# Side-chain changes at the interface of a nanobody with an ester cyclase

Target, ester cyclase: MSEDNKTSMQRLYQEVIGEGRIELIDELVSPGFVEHEAAPGLEPNRDGVKQFFGMFRAAAPDLTATVEDLIAEGDRVVARVWFSGTQTGELFGLPATGKQFRFQAIDILRFEEGLAVEHWGVTDMAGLMGQLGAPAPETAGTA

Starting binder, a nanobody (VHH): DVQLQASGGGSVQAGGSLRLSCVASQNILENYFLGWYRQVPGSQRERVALIAFGFIYYAGSVEGRFTISRDNAKNSIYLQMNNLKPEDSAVYYCRAFGRDDYWGQGTQVTVSS

Predicted structure:
């Protein structure tokens, strides 16, 4: 039900992301999970999600997620969340800076039989990367 | 397994230009972070340029002089180096990374004053 799905999504933010219990993804996320916001070089599936957060927490062991809104309708849960931490390791090719960061995301999870089966998201990656570096847009197919 | 082959290094006078190339053995450029790094003996390898999440990042020391690019049809990553200085002398390495971490073998750039 939608209350169980909201609880499961909160556990993903608190226990998996905030506490580093990556193994809980196997309990909360379906083997057939489809990721629509996969990072470069990662599979758009459950294993890719594990690898992504494993890499992120290795670079920022104090990574936390603060859920600001949590809305359920039918088989979907939408969260508006702030991620924060300190970059003490290499992240996405940027060297460790010791800088604190924070960025917002909106995540939509679809659930079946109590498991997350699909994710859509919008993440402020430009804001994060700007806090950790000085980005310029890639010019596609040029010089 | 993916191999990266870097080339285009050489000796050049200060103020000159070189263009480095890095060819991947497989079609991977759309799916990985791409970068160029350099290393002088006795120092850590430093990031020169990076393509990540659709954005390009340069080390401050090369900004405005160096340009990273890619050509997906040729499975190639490039580094155009203009207005070269003696402090740019190093072994330059290309990198493709994400799920996996691949490095080229390096190509020597020597800039004489």
């Amino acid at each position: 039900m939608s209350e169980d799905n909201k609880t499961s999504m909160q556990r993903l933010y608190q226990e998996v992301i905030g506490e580093g219990r990556i193994e809980l993804i196997d309990e909360l996320v379906s083997p057939g999970f489809v990721e629509h916001e996969a990072a470069p070089g990662l599979e758009p599936n459950r294993d890719g999600v594990k690898q992504f957060f494993g890499m992120f927490r290795a670079a920022a062991p104090d990574l936390t997620a603060t859920v600001e809104d949590l809305i359920a309708e039918g088989d979907r849960v939408v969260a508006r969340v702030w991620f924060s931490g300190t970059q003490t390791g290499e992240l996405f090719g940027l060297p460790a800076t010791g800088k604190q960061f924070r960025f917002q995301a909106i995540d939509i999870l679809r659930f079946e039989e109590g498991l997350a089966v699909e994710h859509w998201g919008v993440t402020d990656m430009a804001g994060l990367m700007g806090q950790l570096g000085a980005p310029a847009p890639e010019t596609a197919g040029t010089a | 397994d993916v191999q990266l082959q870097a080339s285009g290094g050489g000796s050049v006078q200060a103020g000159g230009s070189l263009r480095l190339s890095c060819v991947a053995s497989q079609n991977i450029l759309e799916n990985y972070f791409l970068g160029w790094y350099r290393q002088v003996p006795g120092s850590q390898r430093e990031r020169v340029a990076l393509i990540a999440f659709g954005f390009i990042y340069y080390a401050g020391s090369v900004e405005g002089r160096f340009t990273i690019s890619r050509d997906n049809a040729k499975n190639s990553i490039y580094l155009q180096m203009n207005n070269l200085k003696p402090e740019d002398s190093a072994v330059y390495y290309c990198r493709a990374f994400g799920r996996d971490d691949y490095w080229g073998q390096g190509t020597q750039v020597t800039v004489s004053s």

The site on the target comprised loops around Pro40 and Phe92, a helix carrying Met125 and Met129, and the loop running on from Gly133. The binder approached it mainly through its CDR2 loop, which laid side chains on the hydrophobic residues and formed backbone hydrogen bonds with target Ala136 and Glu138. CDR1 and CDR3 added contacts around target Pro40 and Phe92. Residues are numbered sequentially along each chain, without an antibody numbering scheme.

Each trial modified the parent sequence, meaning the best design up to that point, and was compared with it. All structures and outcomes described here were predicted by computation, and none was checked in the laboratory.

## CDR2 and the neighbouring loops

In trial 1, changing leucine 50 to glutamine and isoleucine 51 to arginine gave a design that ranked worse. Binder Leu50 had rested against target Gly93 and Leu94, and binder Ile51 against target Glu138. The variant could not be placed reliably. Polar side chains may have suited these packing roles poorly, despite the nearby acidic residue.

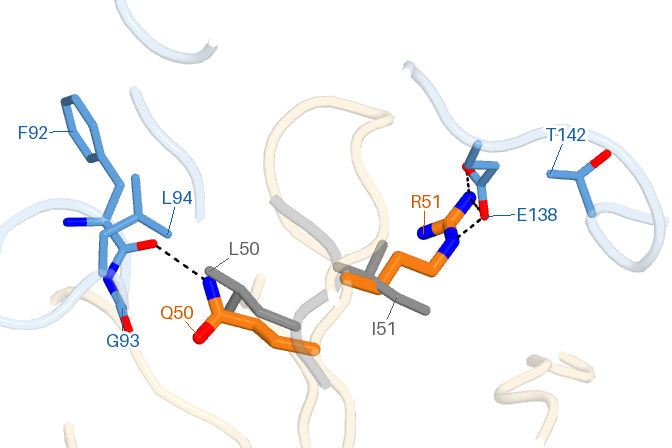
Leucine 50 to glutamine and isoleucine 51 to arginine, with old side chains gray, new ones orange, and target residues, including Leu94 and Glu138, blue. Only one of the repeated predictions is pictured each time, with dashes for its possible hydrogen bonds; the description keeps to bonds found in a majority of the models.

Trial 2 combined leucine 50 to phenylalanine with tyrosine 57 to isoleucine and was predicted to weaken binding. The binder's Tyr57 had spanned target Leu94, Met129, Ala134 and Pro135. No dependable complex emerged, leaving both shorter reach at position 57 and crowding at position 50 as possible causes.

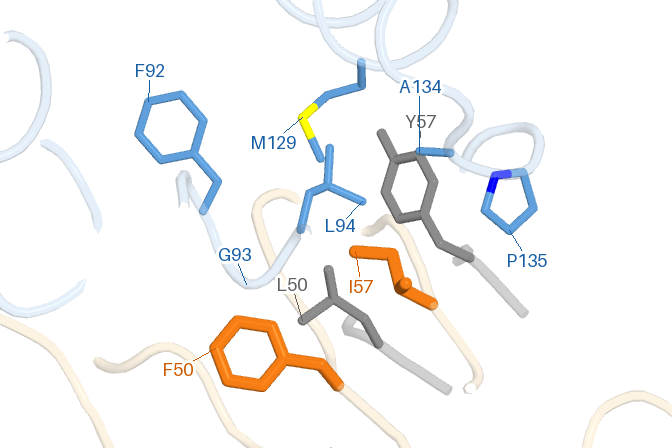
Leucine 50 to phenylalanine and tyrosine 57 to isoleucine, near target Leu94, Met129 and Pro135.

Phenylalanine 53 to methionine and glycine 54 to arginine, paired in trial 3, ranked worse. Binder Phe53 had lain among target Pro40, Phe92, Met125 and Met129, while binder Gly54 hydrogen-bonded to the backbone of target Glu138. The new arrangement was uncertain, but flexible methionine may have been a poor substitute for a flat ring.

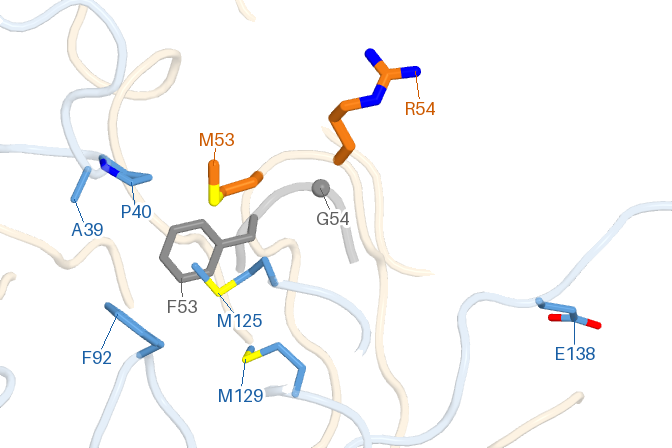
Phenylalanine 53 to methionine and glycine 54 to arginine, with target Pro40, Phe92, Met125 and Glu138.

Trial 4 changed only alanine 52 to tyrosine, and predicted binding weakened. The alanine had just grazed target Phe92 and Met129. A tyrosine ring was probably too large for that space, although there was no trustworthy structure to confirm a clash.

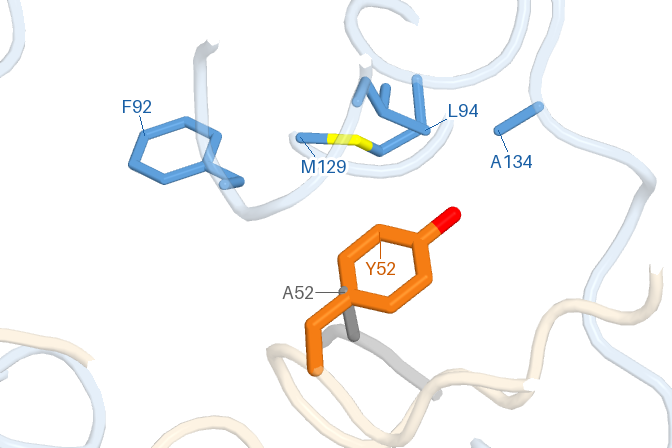
Alanine 52 to tyrosine, beside target Phe92, Leu94 and Met129.

With glycine 54 to tyrosine and glycine 98 to tyrosine, trial 5 ranked worse. Binder Gly54 had paired with the target backbone, and Gly98 in CDR3 had only brushed target Pro40. Glycine permits backbone shapes that other residues resist, so either change might have distorted its loop, but the variant's contacts remained unresolved.

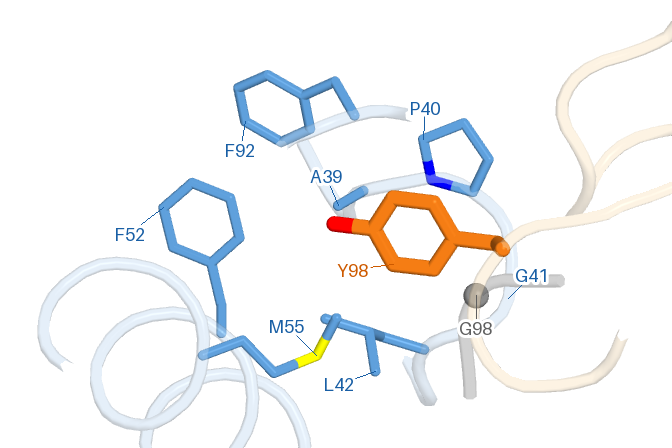
Glycine 98 to tyrosine, near target Pro40, Gly41 and Leu42.

The single change of trial 6, phenylalanine 53 to glycine, was predicted to weaken binding. It removed the ring that bridged target Pro40, Phe92, Met125 and Met129, and the binder no longer had a well-defined position. This suggested that the side chain served as an anchor.

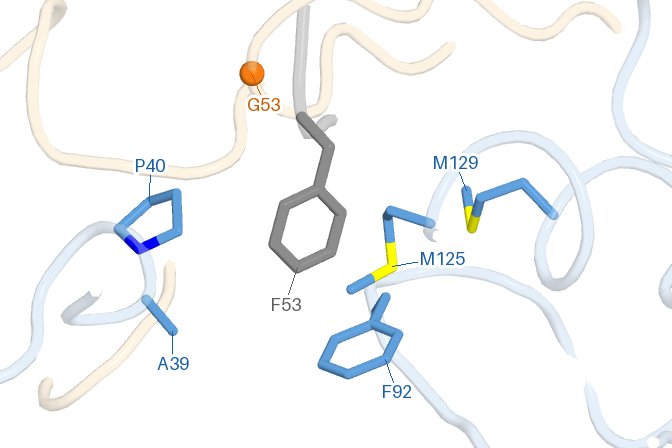
Phenylalanine 53 to glycine, among target Pro40, Phe92, Met125 and Met129.

Trial 7 introduced phenylalanine 53 to glutamate and isoleucine 56 to asparagine, and it ranked worse. Binder Ile56 had leaned on target Glu138 and shared a backbone hydrogen bond with target Ala136. New contacts could not be assigned, but burying a charge in the hydrophobic surroundings of position 53 was a likely cost.

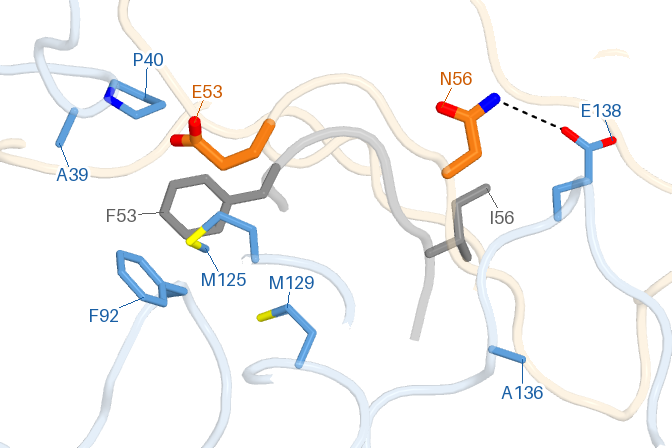
Phenylalanine 53 to glutamate and isoleucine 56 to asparagine, with target Phe92, Met129, Ala136 and Glu138.

For phenylalanine 33 to histidine together with glycine 54 to arginine, trial 8 predicted weaker binding. Phe33 in CDR1 had covered target Pro40 and Phe92, a surface that the more polar histidine might match less well. The complex was poorly defined, and the arginine, shared with trial 3, could equally have been responsible.

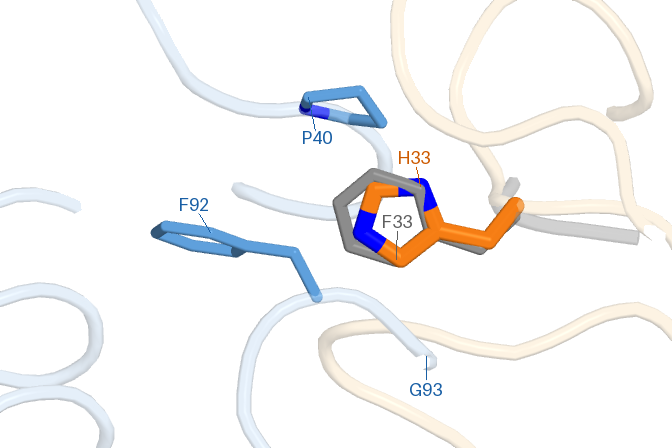
Phenylalanine 33 to histidine, beside target Pro40, Phe92 and Gly93.

Trial 9 combined phenylalanine 53 to tyrosine with arginine 99 to asparagine and ranked better, replacing the starting design as the parent sequence. Binder Tyr53 preserved the phenylalanine's contacts. Binder Asn99 touched target Leu42 and Gln51, giving up the arginine's backbone hydrogen bond to Gly41 and salt bridge to Glu43. Elsewhere, binder Phe55 exchanged target Ala136 for Met129, binder Tyr57 gained a hydrogen bond to the Met129 backbone, and binder Arg95 lost its salt bridge to target Glu90. Those salt bridges therefore appeared dispensable, although neither change could be credited separately.

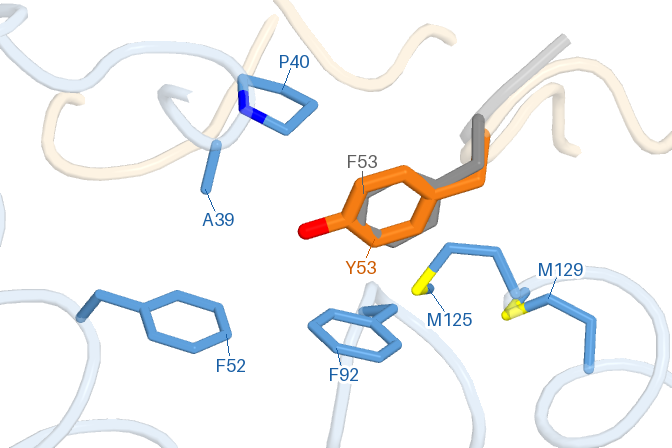
Phenylalanine 53 to tyrosine, among target Pro40, Phe92, Met125 and Met129.

## Packing by CDR1 and central CDR2

Alanine 52 to tyrosine and isoleucine 56 to lysine, in trial 10, ranked far worse than the new parent sequence. No reliable binding mode was found. As in trial 4, tyrosine may have overfilled the gap beside target Phe92 and Met129, and any attraction between the lysine and target Glu138 evidently did not compensate.

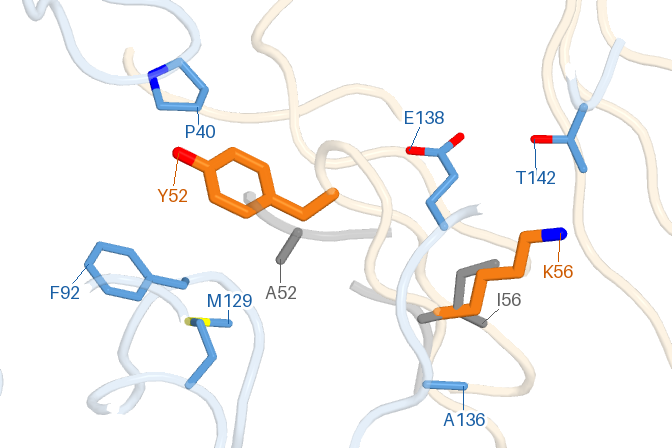
Alanine 52 to tyrosine and isoleucine 56 to lysine, overlaid on the parent's pose near target Phe92, Met129 and Glu138.

Trial 11 changed tyrosine 32 to arginine and phenylalanine 33 to serine, which was predicted to weaken binding greatly. These CDR1 rings had contacted the target, the first at Gly41 and the second at Pro40 and Phe92. Loss of that aromatic packing plausibly explained why the variant found no clear placement.

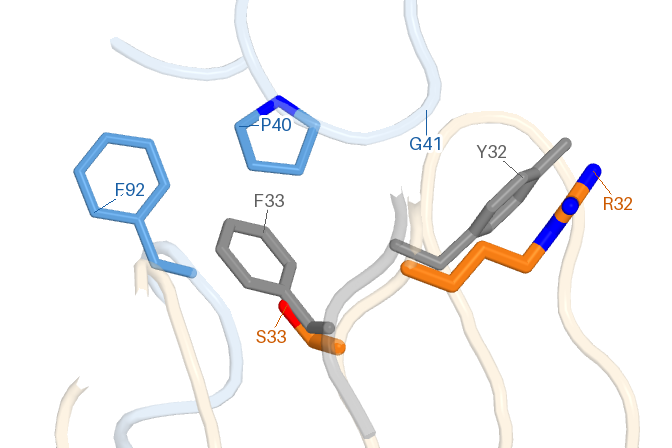
Tyrosine 32 to arginine and phenylalanine 33 to serine, with target Pro40, Gly41 and Phe92.

In trial 12, tyrosine 53 to leucine with isoleucine 56 to threonine ranked far worse. The resulting contacts were uncertain. Leucine is hydrophobic but may not have spanned the distance from target Pro40 to Met129 as the ring had, while threonine offered less nonpolar surface to target Glu138.

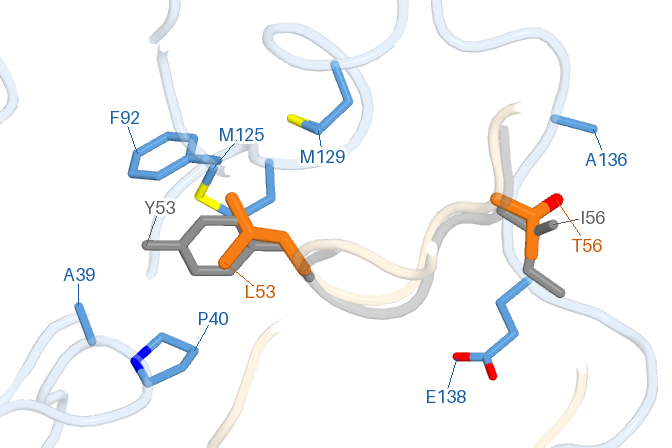
Tyrosine 53 to leucine and isoleucine 56 to threonine, near target Pro40, Met129 and Glu138.

## CDR2 around target Leu94, Met129 and Gly133

Trial 13, isoleucine 56 to valine and tyrosine 57 to asparagine, was predicted to strengthen binding, and both changes were carried forward. Binder Val56 kept the isoleucine's interactions and added packing against target Ala136. Binder Asn57 still touched target Leu94, traded Met129 and Pro135 for Ala134, and hydrogen-bonded to the backbone of Gly133 instead of Met129. Binder Phe55 shifted from target Pro135 to Ala134 and Ala136, and binder Arg47 met target Pro95. The smaller pair may have let CDR2 settle closer to the target loop.

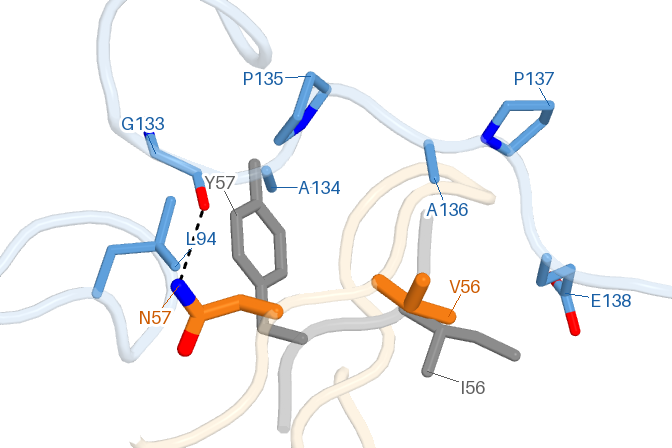
Isoleucine 56 to valine and tyrosine 57 to asparagine, with target Leu94, Gly133, Ala134 and Ala136.

Asparagine 57 to phenylalanine, alone in trial 14, ranked far worse. The ring contacted target Leu94, Met129, Gly133 and Pro135, as tyrosine had, but could not donate a hydrogen bond. The contacts that binder Phe55 and Arg47 had just gained also disappeared. A polar link to the target backbone thus seemed more valuable here than added hydrophobic surface.

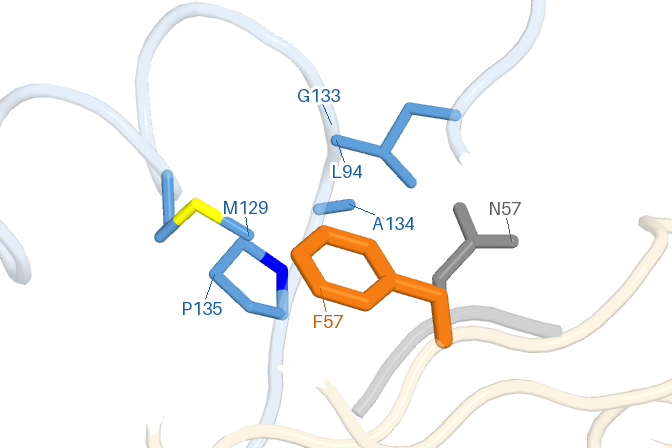
Asparagine 57 to phenylalanine, beside target Leu94, Met129, Gly133 and Pro135.

Trial 15 changed only alanine 52 to valine and ranked better, so valine entered the parent sequence. Where alanine had scarcely reached the target, valine fitted against its Phe92, Leu94 and Met129. Taken with the tyrosine variants, this pointed to a small hydrophobic cavity with room for a branched side chain but probably not a ring.

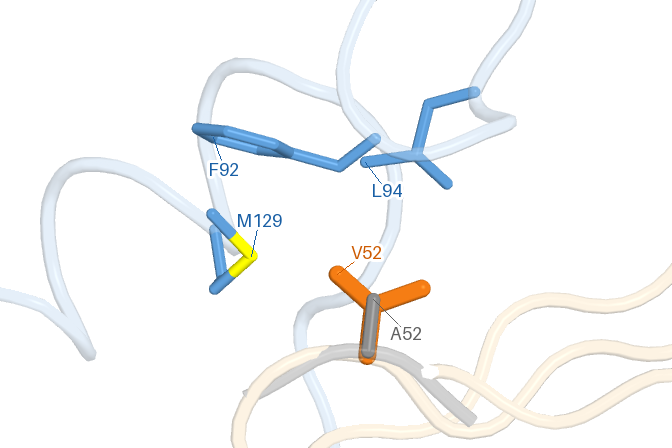
Alanine 52 to valine, beside target Phe92, Leu94 and Met129.

For leucine 50 to tryptophan and tyrosine 53 to glutamine, trial 16 predicted much weaker binding. The variant had no convincing position on the target. Tryptophan may have crowded target Gly93 and Leu94, while glutamine put a polar amide where the ring had met target Phe92 and Met125.

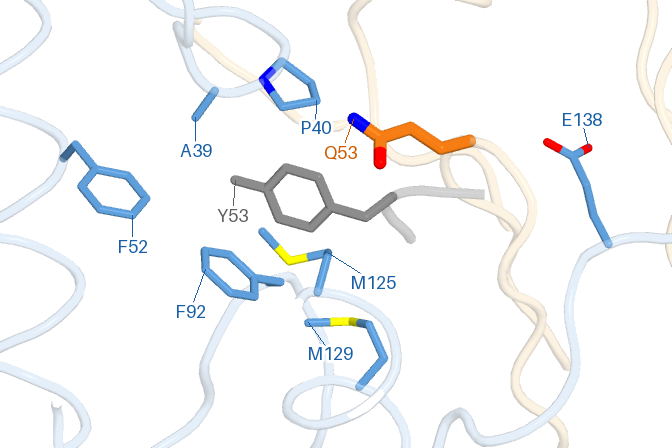
Tyrosine 53 to glutamine, overlaid on the parent's pose among target Pro40, Phe92, Met125 and Met129.

## The whole interface

The best design came from trial 15 and ranked far better than the start. It carried Val52, Tyr53, Val56, Asn57 and Asn99, and its interface was predicted with confidence.

Final binder: DVQLQASGGGSVQAGGSLRLSCVASQNILENYFLGWYRQVPGSQRERVALIVYGFVNYAGSVEGRFTISRDNAKNSIYLQMNNLKPEDSAVYYCRAFGNDDYWGQGTQVTVSS

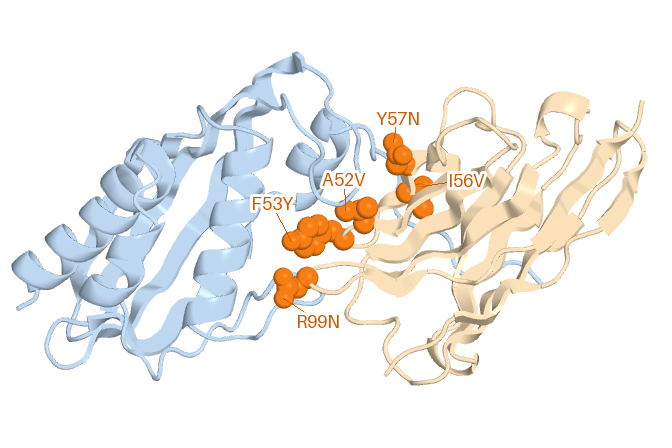
The final complex, with the target pale blue, the binder pale orange, and side chains that differ from the start as orange spheres.

The predictions favored a binder whose CDR2 filled the hydrophobic patch formed by target Pro40, Phe92, Leu94, Met125 and Met129. Its core was an aromatic ring at binder position 53 and a small branched side chain at 52, supported by Leu50 and the rings of Tyr32, Phe33, Phe55 and Phe97. Along the target loop from Gly133 to Glu138, they favored backbone pairing through binder Gly54 and Val56, with a compact hydrogen-bond donor at 57.

Single changes argued against a bulky ring at binder position 52, removal of the side chain at 53, and a purely hydrophobic ring at 57. Paired changes argued, less decisively, against other nonaromatic residues at 53, polar or larger residues at 50, replacement of Gly54, and loss of the CDR1 tyrosine and phenylalanine.